A glutamate on an exposed loop marks the binding site on the target, a carrier domain-containing protein from Vibrionaceae, and offers both its side chain and its backbone to a binder for hydrogen bonding. The binder here is a nanobody. All structures and effects described below come from computation, and none has been measured by experiment.

Target sequence: MQLITQSKMEAWLLEYLMPTFHQNNLSPNVNTSFDALGLDSMTRVQLVTALEDELGVELDPVLGFEYPTIASLCKQVESMQEA

Starting nanobody: QVQLVESGGGLVQAGDSLRLSCAASGRTDSIKTMAWFRQAPGKEREFVAAINWSTGTTYYADSVRGRFTISKDNAKNTVNLRMNSLKSEDTAIYYCAAAVMALKGDNIPPGRLNYWGQGTQVTVSS

The predicted pose of the binder on its target:
């Protein structure tokens, strides 16, 4: 893979949040809001940091607040690779 | 657009030092990472070193750590690679590269880089 893709990031984040979906009796879905998943400020920062470490790129933790779904977060991160 | 031009390559003997430079021009305000890669005959292009343009944080491939030093000169939009204790296995074409994302890690994939120079040959004879 030459570039970071939205689909691969979504798959990784679905796996990362699978216990959270389960605890909330929700089916895994990239469009479920982080609010509906019960993610507070600390857990959103942790999520962005985990993605940052997985991808090898620096990410502003504010992304977990500005883009509050797996799909929107991953779309934004994918777009950051464009010159 | 961003243009990258490498210089400083040449033929040296094992144990020698060499300094490569890379000048960036064009729309350089978007660049957040500069890096060196190399490609030996018959091998894939491999990561050598990178520097975060704003923080100056550096990253090195294991094979060059302790021998090579990447540095930057913001005033001239240049990045340098000082190569000490050169070995025959360091023989390669060395490429300057740049990214619009702030990259990190000791093995950055080439696909993360947006812009590439044309390369400069370094040959280390024993």

Residues are numbered sequentially along each chain, not by an antibody scheme. The glutamate, target Glu58, forms a hydrogen bond with Asn52 in the binder's CDR2 loop and pairs backbones with Ala102 in CDR3. Binder Lys104 pairs backbones with target Gly56 and forms salt bridges with target Glu52 and Asp53. Binder Met101 rests against target Val57, Met80 and Gln81, and binder Arg112 against target Ile4, while the binder's Val100, Asn114 and Tyr115 gather around the target's C-terminal end. Each candidate is made from, and compared with, the best design so far, called the template.

## Candidate 1: G111D

The mutation G111D is predicted to be harmless but brings no gain, so the template stays. Binder Gly111, in CDR3, only grazes target Gln2 and Leu3, whereas the aspartate lies against Leu3. A carboxylate is a poor partner for leucine, which may be why the closer contact earns nothing.

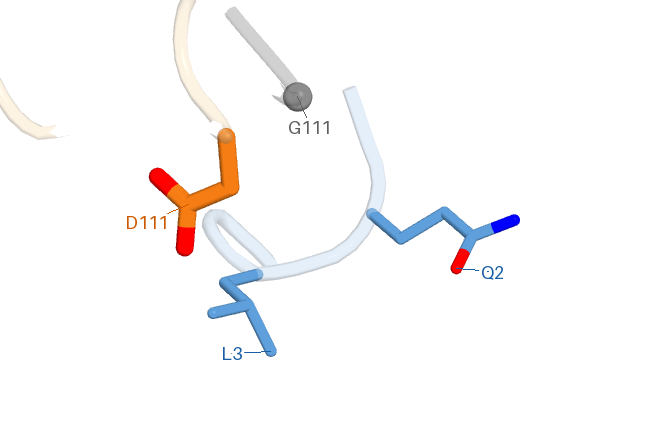
G111D beside target Gln2 and Leu3, with the old side chain in gray, the new one in orange and target residues in blue. Throughout, dashed lines are the polar contacts of just the one model drawn; the discussion ignores those that don't recur across predictions.

## Candidate 2: R112F

With R112F, predicted affinity is lower, and the mutation is dropped. Binder Arg112 leans on target Ile4, a seemingly suitable partner for phenylalanine, yet the mutant cannot be placed reliably on the target. The flexibility or charge of arginine may matter at this acidic site.

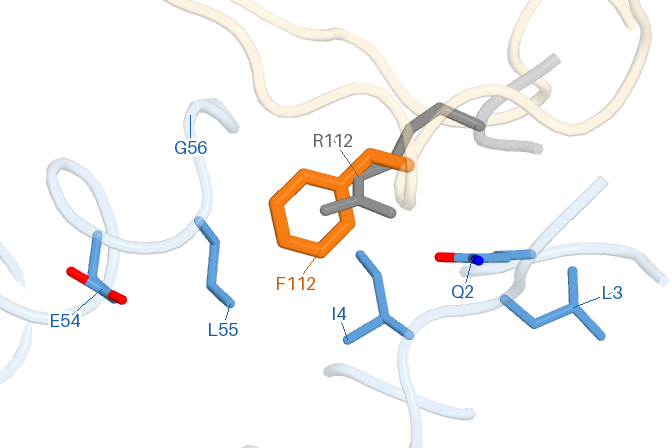
R112F with target Ile4, Glu54, Leu55 and Gly56.

## Candidate 3: G111M/R112D

Computed binding goes down with G111M/R112D, and neither mutation is kept. No dependable binding geometry emerges. Aspartate is shorter than the arginine that reaches target Ile4, and opposite in charge, so it is a plausible cause, although the methionine may share the responsibility.

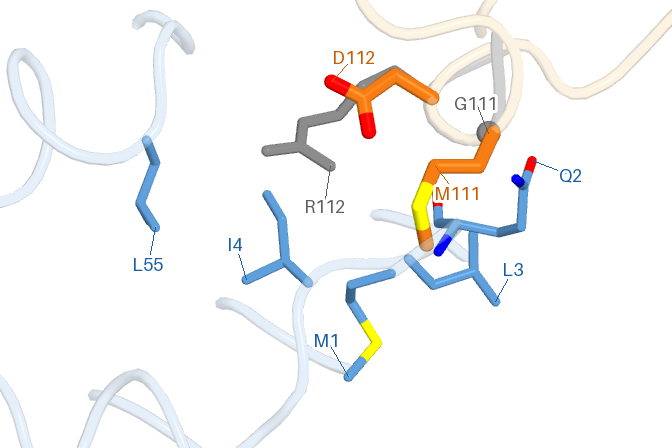
G111M/R112D laid onto the template's pose, near target Met1, Leu3, Ile4 and Leu55.

## Candidate 4: M101L/A102G

The predicted effect of M101L/A102G is positive, and this candidate becomes the template. Binder Leu101 sits against target Val57, Met80 and Gln81, as methionine did. Binder Gly102 keeps the backbone hydrogen bond to target Glu58 while giving up alanine's side-chain contact. Leucine may fill the same patch with less loss of flexibility, or glycine may ease the backbone pairing; the two contributions cannot be separated here.

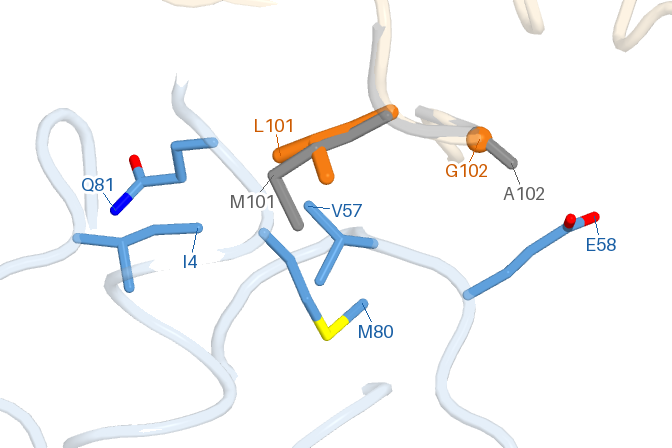
M101L/A102G with target Val57, Glu58, Met80 and Gln81.

## Candidate 5: L101A

L101A is predicted to be very harmful, so leucine stays. The model no longer settles on a trustworthy complex. A methyl group probably cannot span the surface that binder Leu101 covers on target Val57, Met80 and Gln81, which suggests that this position is a hydrophobic anchor.

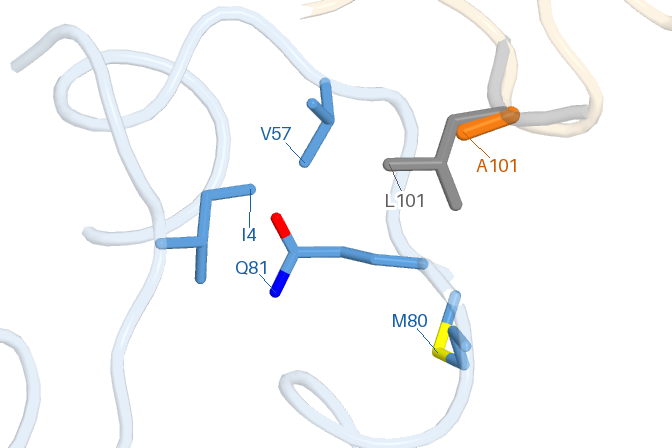
L101A laid onto the template's pose, facing target Val57, Met80 and Gln81.

## Candidate 6: G102Y/L103F

Predicted affinity is far lower for G102Y/L103F, which is discarded. In the template, binder Gly102 pairs with the backbone of target Glu58, and binder Leu103 skims target Gly56 and Val57. With two rings added, the binder's placement becomes uncertain. Tyrosine may crowd the closely paired backbones, but the phenylalanine is not tested alone.

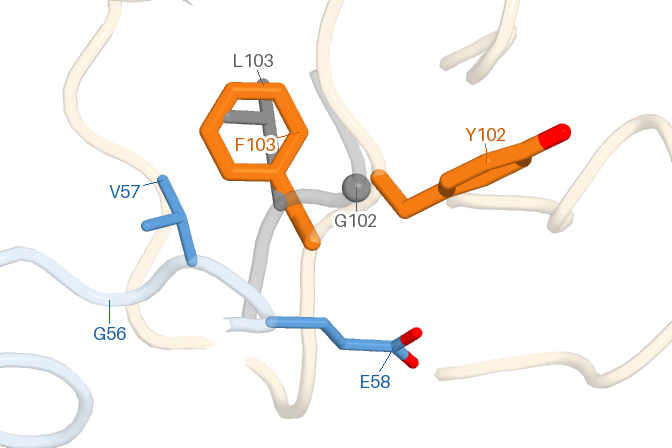
G102Y/L103F along target Gly56, Val57 and Glu58.

## Candidate 7: T55K/K104T

T55K/K104T leaves computed binding about level, and the template is unchanged. Binder Thr104 loses lysine's salt bridges to target Glu52 and Asp53, but keeps the backbone pairing with target Gly56 and adds a side-chain hydrogen bond to that backbone. Binder position 55, in CDR2, hardly reaches target Glu58 with either residue. The salt bridges thus appear replaceable, perhaps because the new bond or the relocated charge compensates.

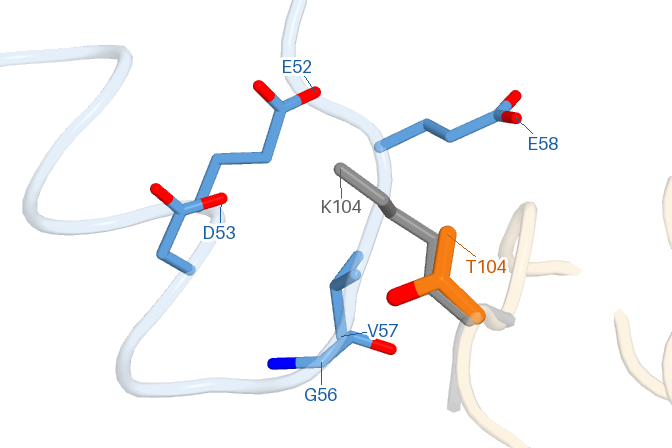
K104T with target Glu52, Asp53, Gly56 and Glu58.

## Candidate 8: L103V

L103V has a negative predicted effect and is not retained. Like leucine, binder Val103 makes only glancing contact with target Gly56 and Val57, and it also brushes target Glu58. These contacts do not explain the loss, though branching close to the backbone could alter the loop's shape.

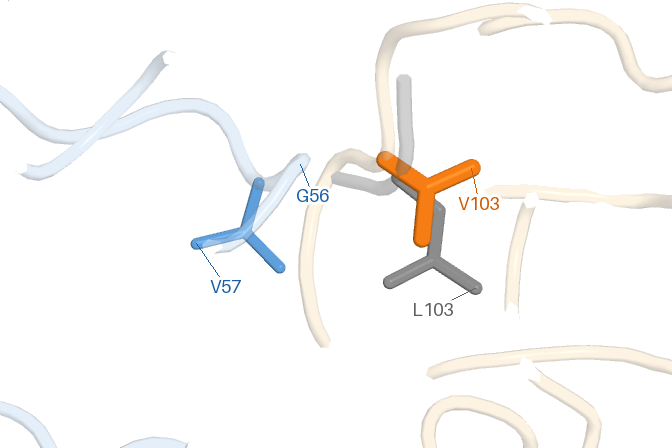
L103V next to target Gly56 and Val57.

## Candidate 9: L101M/N114D

For L101M/N114D, computed binding goes down, and the template stands. The restored binder Met101 keeps leucine's partners and adds target Ile4, and binder Tyr59 gains a hydrogen bond to target Glu58. Binder Asp114, however, loses asparagine's contact with target Ala83 and only just reaches target Met1. A negative charge may be unwelcome near the end of the target chain, but undoing the leucine could also contribute.

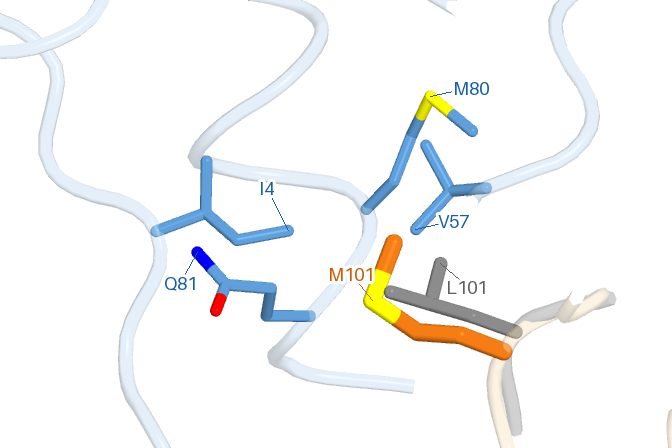
L101M among target Ile4, Val57, Met80 and Gln81.

## Candidate 10: V100A/Y115W

The pair V100A/Y115W is predicted to be harmful and is set aside. Binder Ala100 still meets target Ala83 but loses valine's contact with target Gln81, while binder Trp115 lies against Ala83 as tyrosine did. Reduced coverage of Gln81 is the visible difference, although a cost from the larger ring cannot be excluded.

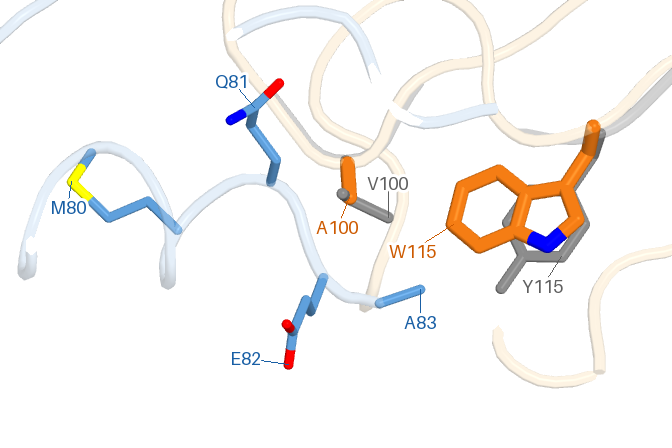
V100A/Y115W around target Gln81, Glu82 and Ala83.

## Candidate 11: L103Y

Predicted affinity is higher with L103Y, which joins the template. Where leucine only skimmed the target loop, binder Tyr103 settles against target Val57. The broad ring probably buries more of this nonpolar side chain. The gain comes even though binder Lys104 loses its salt bridge to target Asp53, another sign that this bridge is dispensable.

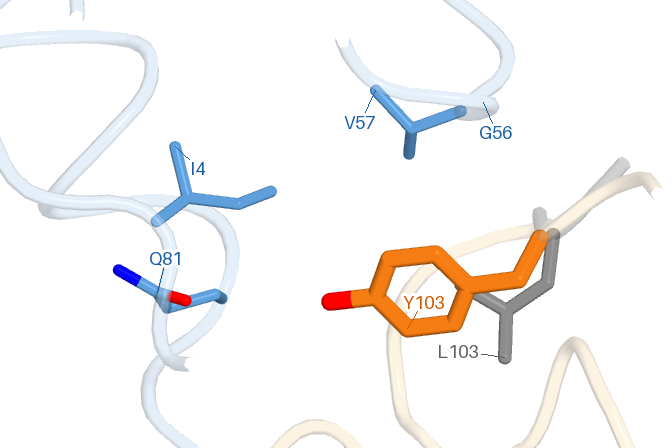
L103Y with target Ile4, Gly56, Val57 and Gln81.

## Candidate 12: G102R/N114D

G102R/N114D has a strongly negative predicted effect and is rejected. In the template, binder Gly102 bonds to the backbone of target Glu58, and binder Asn114 bonds to that of target Gln81 while touching target Ala83. The mutant has no reliable docked arrangement. Arginine may obstruct the first pairing, and the aspartate side chain cannot donate a hydrogen bond as the amide does, so both are suspect.

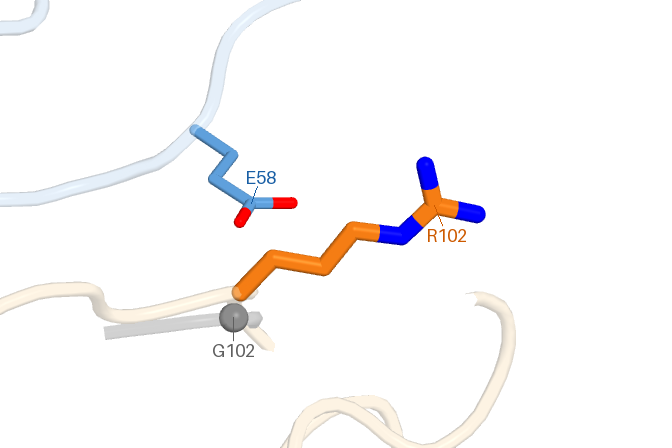
G102R opposite target Glu58.

## Candidate 13: Y103H/P110V

Computed binding goes down sharply with Y103H/P110V, and neither mutation is carried forward. Binder His103 trades tyrosine's contact with target Val57 for a hydrogen bond to the backbone of target Gly56, plausibly a poor exchange. Binder position 110 has no lasting contact with the target in either form, but removing proline could also loosen CDR3.

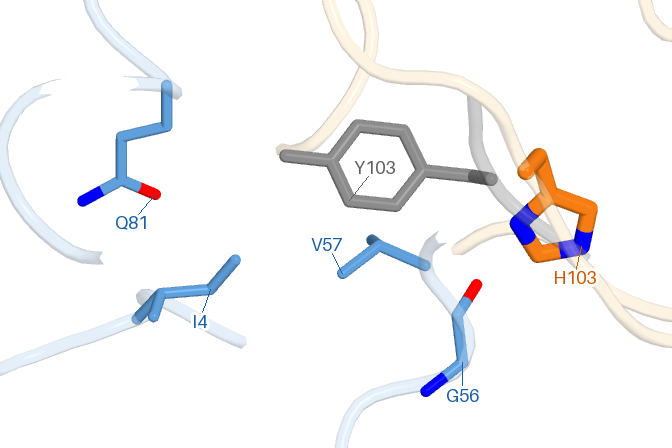
Y103H near target Gly56 and Val57.

## Candidate 14: G102K/Y115R

G102K/Y115R is predicted to be very harmful, leaving the template as it is. The mutations affect the binder's backbone pairing with target Glu58 and its ring contact with target Ala83, and the resulting complex is too uncertain to interpret. As in candidates 6 and 12, a large residue at binder position 102 accompanies a large loss. This points to limited room, although each case includes a second mutation.

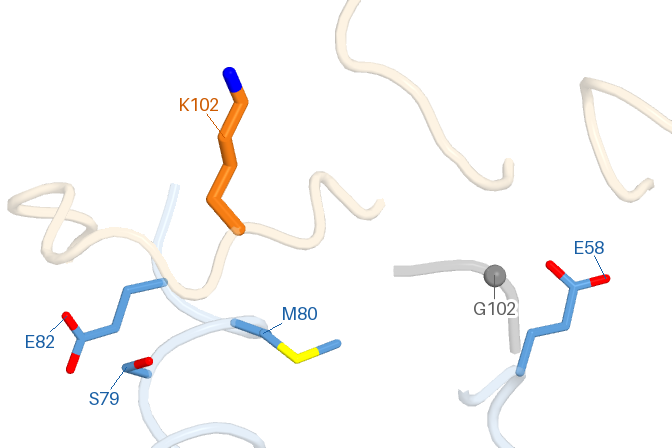
G102K laid onto the template's pose, with target Glu58, Ser79, Met80 and Glu82.

## Candidate 15: G111E/L113M

With G111E/L113M, computed binding goes up, and both mutations enter the template. Binder Glu111 lightly touches target Met1 as well as Leu3, which glycine already grazed. Neither leucine nor methionine at binder position 113 holds a steady contact. The contacts do not account for the gain; an effect on CDR3 conformation is possible, and neither mutation can be credited alone.

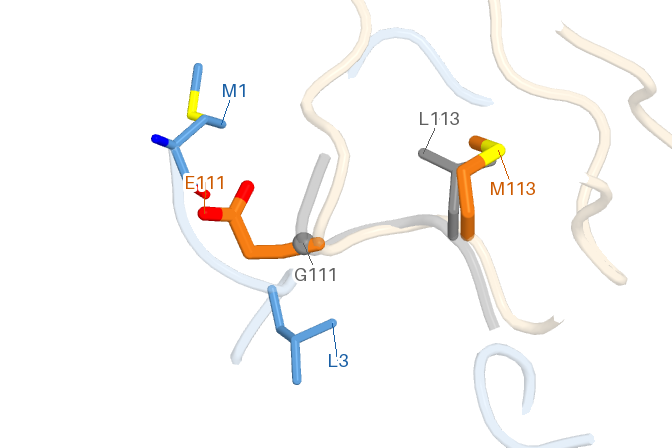
G111E/L113M with target Met1 and Leu3.

## Candidate 16: V100Y/P109I

Predicted affinity is much lower for V100Y/P109I, which is not adopted. Binder Tyr100 adds target Glu82 to valine's partners, Gln81 and Ala83, but binder Asn114 and Tyr115 both lose their hold on Ala83. Binder Ile109 largely gives up proline's contact with target Met1, while binder Asn107 now meets target Gly56. The ring may displace its neighbours, or the loop may rearrange without its proline.

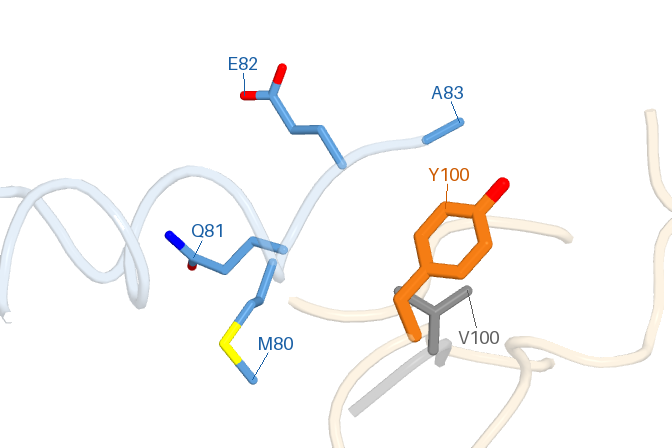
V100Y beside target Met80, Gln81, Glu82 and Ala83.

## Candidate 17: N52S/L101N

The predicted effect of N52S/L101N is strongly negative, and the template is kept. Binder Ser52 preserves the hydrogen bond to target Glu58, but binder Asn101 abandons target Val57, Met80 and Gln81 for Glu82, bonding to its backbone. Binder Val100 loses target Gln81 and Ala83, and binder Arg112 loses target Ile4. New hydrogen bonds from binder Tyr59 and Arg112 do not make up the difference. Read with L101A, this suggests that nonpolar bulk at position 101 holds the loop in register.

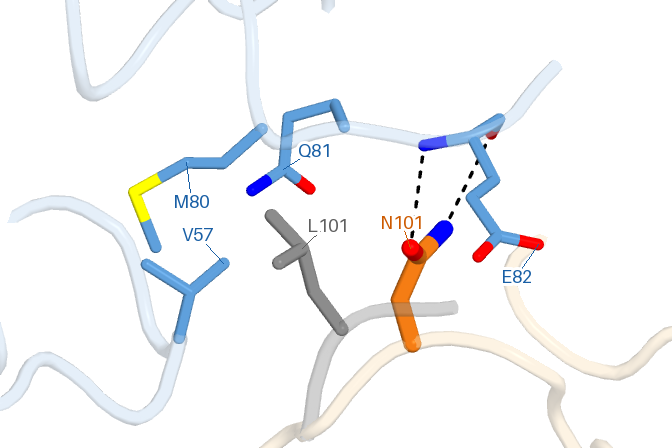
L101N with target Val57, Met80, Gln81 and Glu82.

## Candidate 18: Y103N

Y103N sends computed binding far down and is dropped. Binder Asn103 loses the contact with target Val57 and only brushes target Gly56 and Glu58. This single mutation ties the loss to position 103, where a small amide presumably cannot replace the surface of a ring.

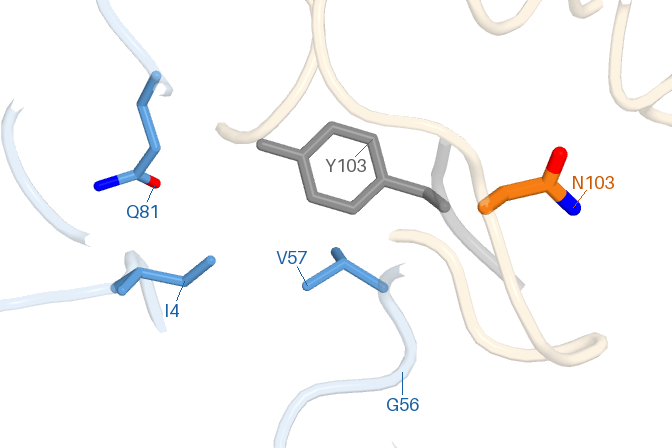
Y103N facing target Gly56 and Val57.

## Candidate 19: Y103L

The reversion Y103L is predicted to be very harmful, so tyrosine remains. Binder Leu103 returns to marginal contact with target Gly56 and Val57, and binder Asn114 slips off target Ala83. Hydrophobicity alone therefore seems insufficient at position 103, where the reach and flat shape of tyrosine probably matter.

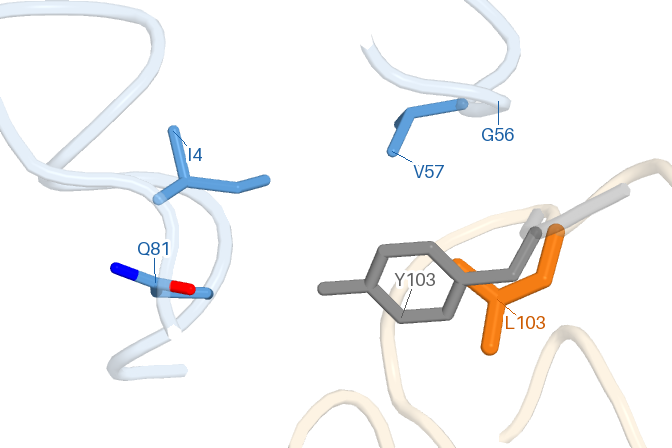
Y103L with target Ile4, Gly56, Val57 and Gln81.

## The final design and the target's preferences

The best design is candidate 15, which carries M101L/A102G/L103Y/G111E/L113M. Its predicted affinity is far higher than that of the starting nanobody, and its interface is modelled with moderate confidence.

Final nanobody: QVQLVESGGGLVQAGDSLRLSCAASGRTDSIKTMAWFRQAPGKEREFVAAINWSTGTTYYADSVRGRFTISKDNAKNTVNLRMNSLKSEDTAIYYCAAAVLGYKGDNIPPERMNYWGQGTQVTVSS

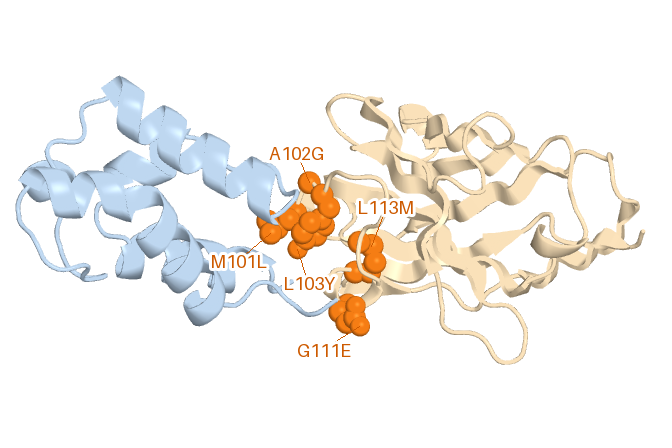
The final complex, with the target in pale blue, the binder in pale orange and the side chains that differ from the start as orange spheres.

The predictions favor a CDR3 that pairs its backbone with target Gly56 and Glu58 while covering the adjacent nonpolar surface. The clearest preferences are for leucine at binder position 101, against target Val57, Met80 and Gln81, and tyrosine at binder position 103, against Val57. Between them, a small residue such as glycine appears to suit the close approach to Glu58. At binder position 104, both lysine and threonine maintain the backbone pairing, and the salt bridges seem optional.

Around this core, the predictions favor keeping binder Arg112, which in the final model lies against target Ile4 and bonds to the backbone of target Leu55. They also support binder Val100, Asn114 and Tyr115 around target Gln81 and Ala83, and Glu111 together with Met113 in the binder loop, though this evidence comes from paired mutations.

In the binder, the changes predicted to be worth avoiding are a tiny or polar residue at 101, a smaller residue in place of Tyr103, and bulk at 102. With less certainty, the same applies to a negative charge at 112 or 114 and to the loss of the prolines at 109 and 110.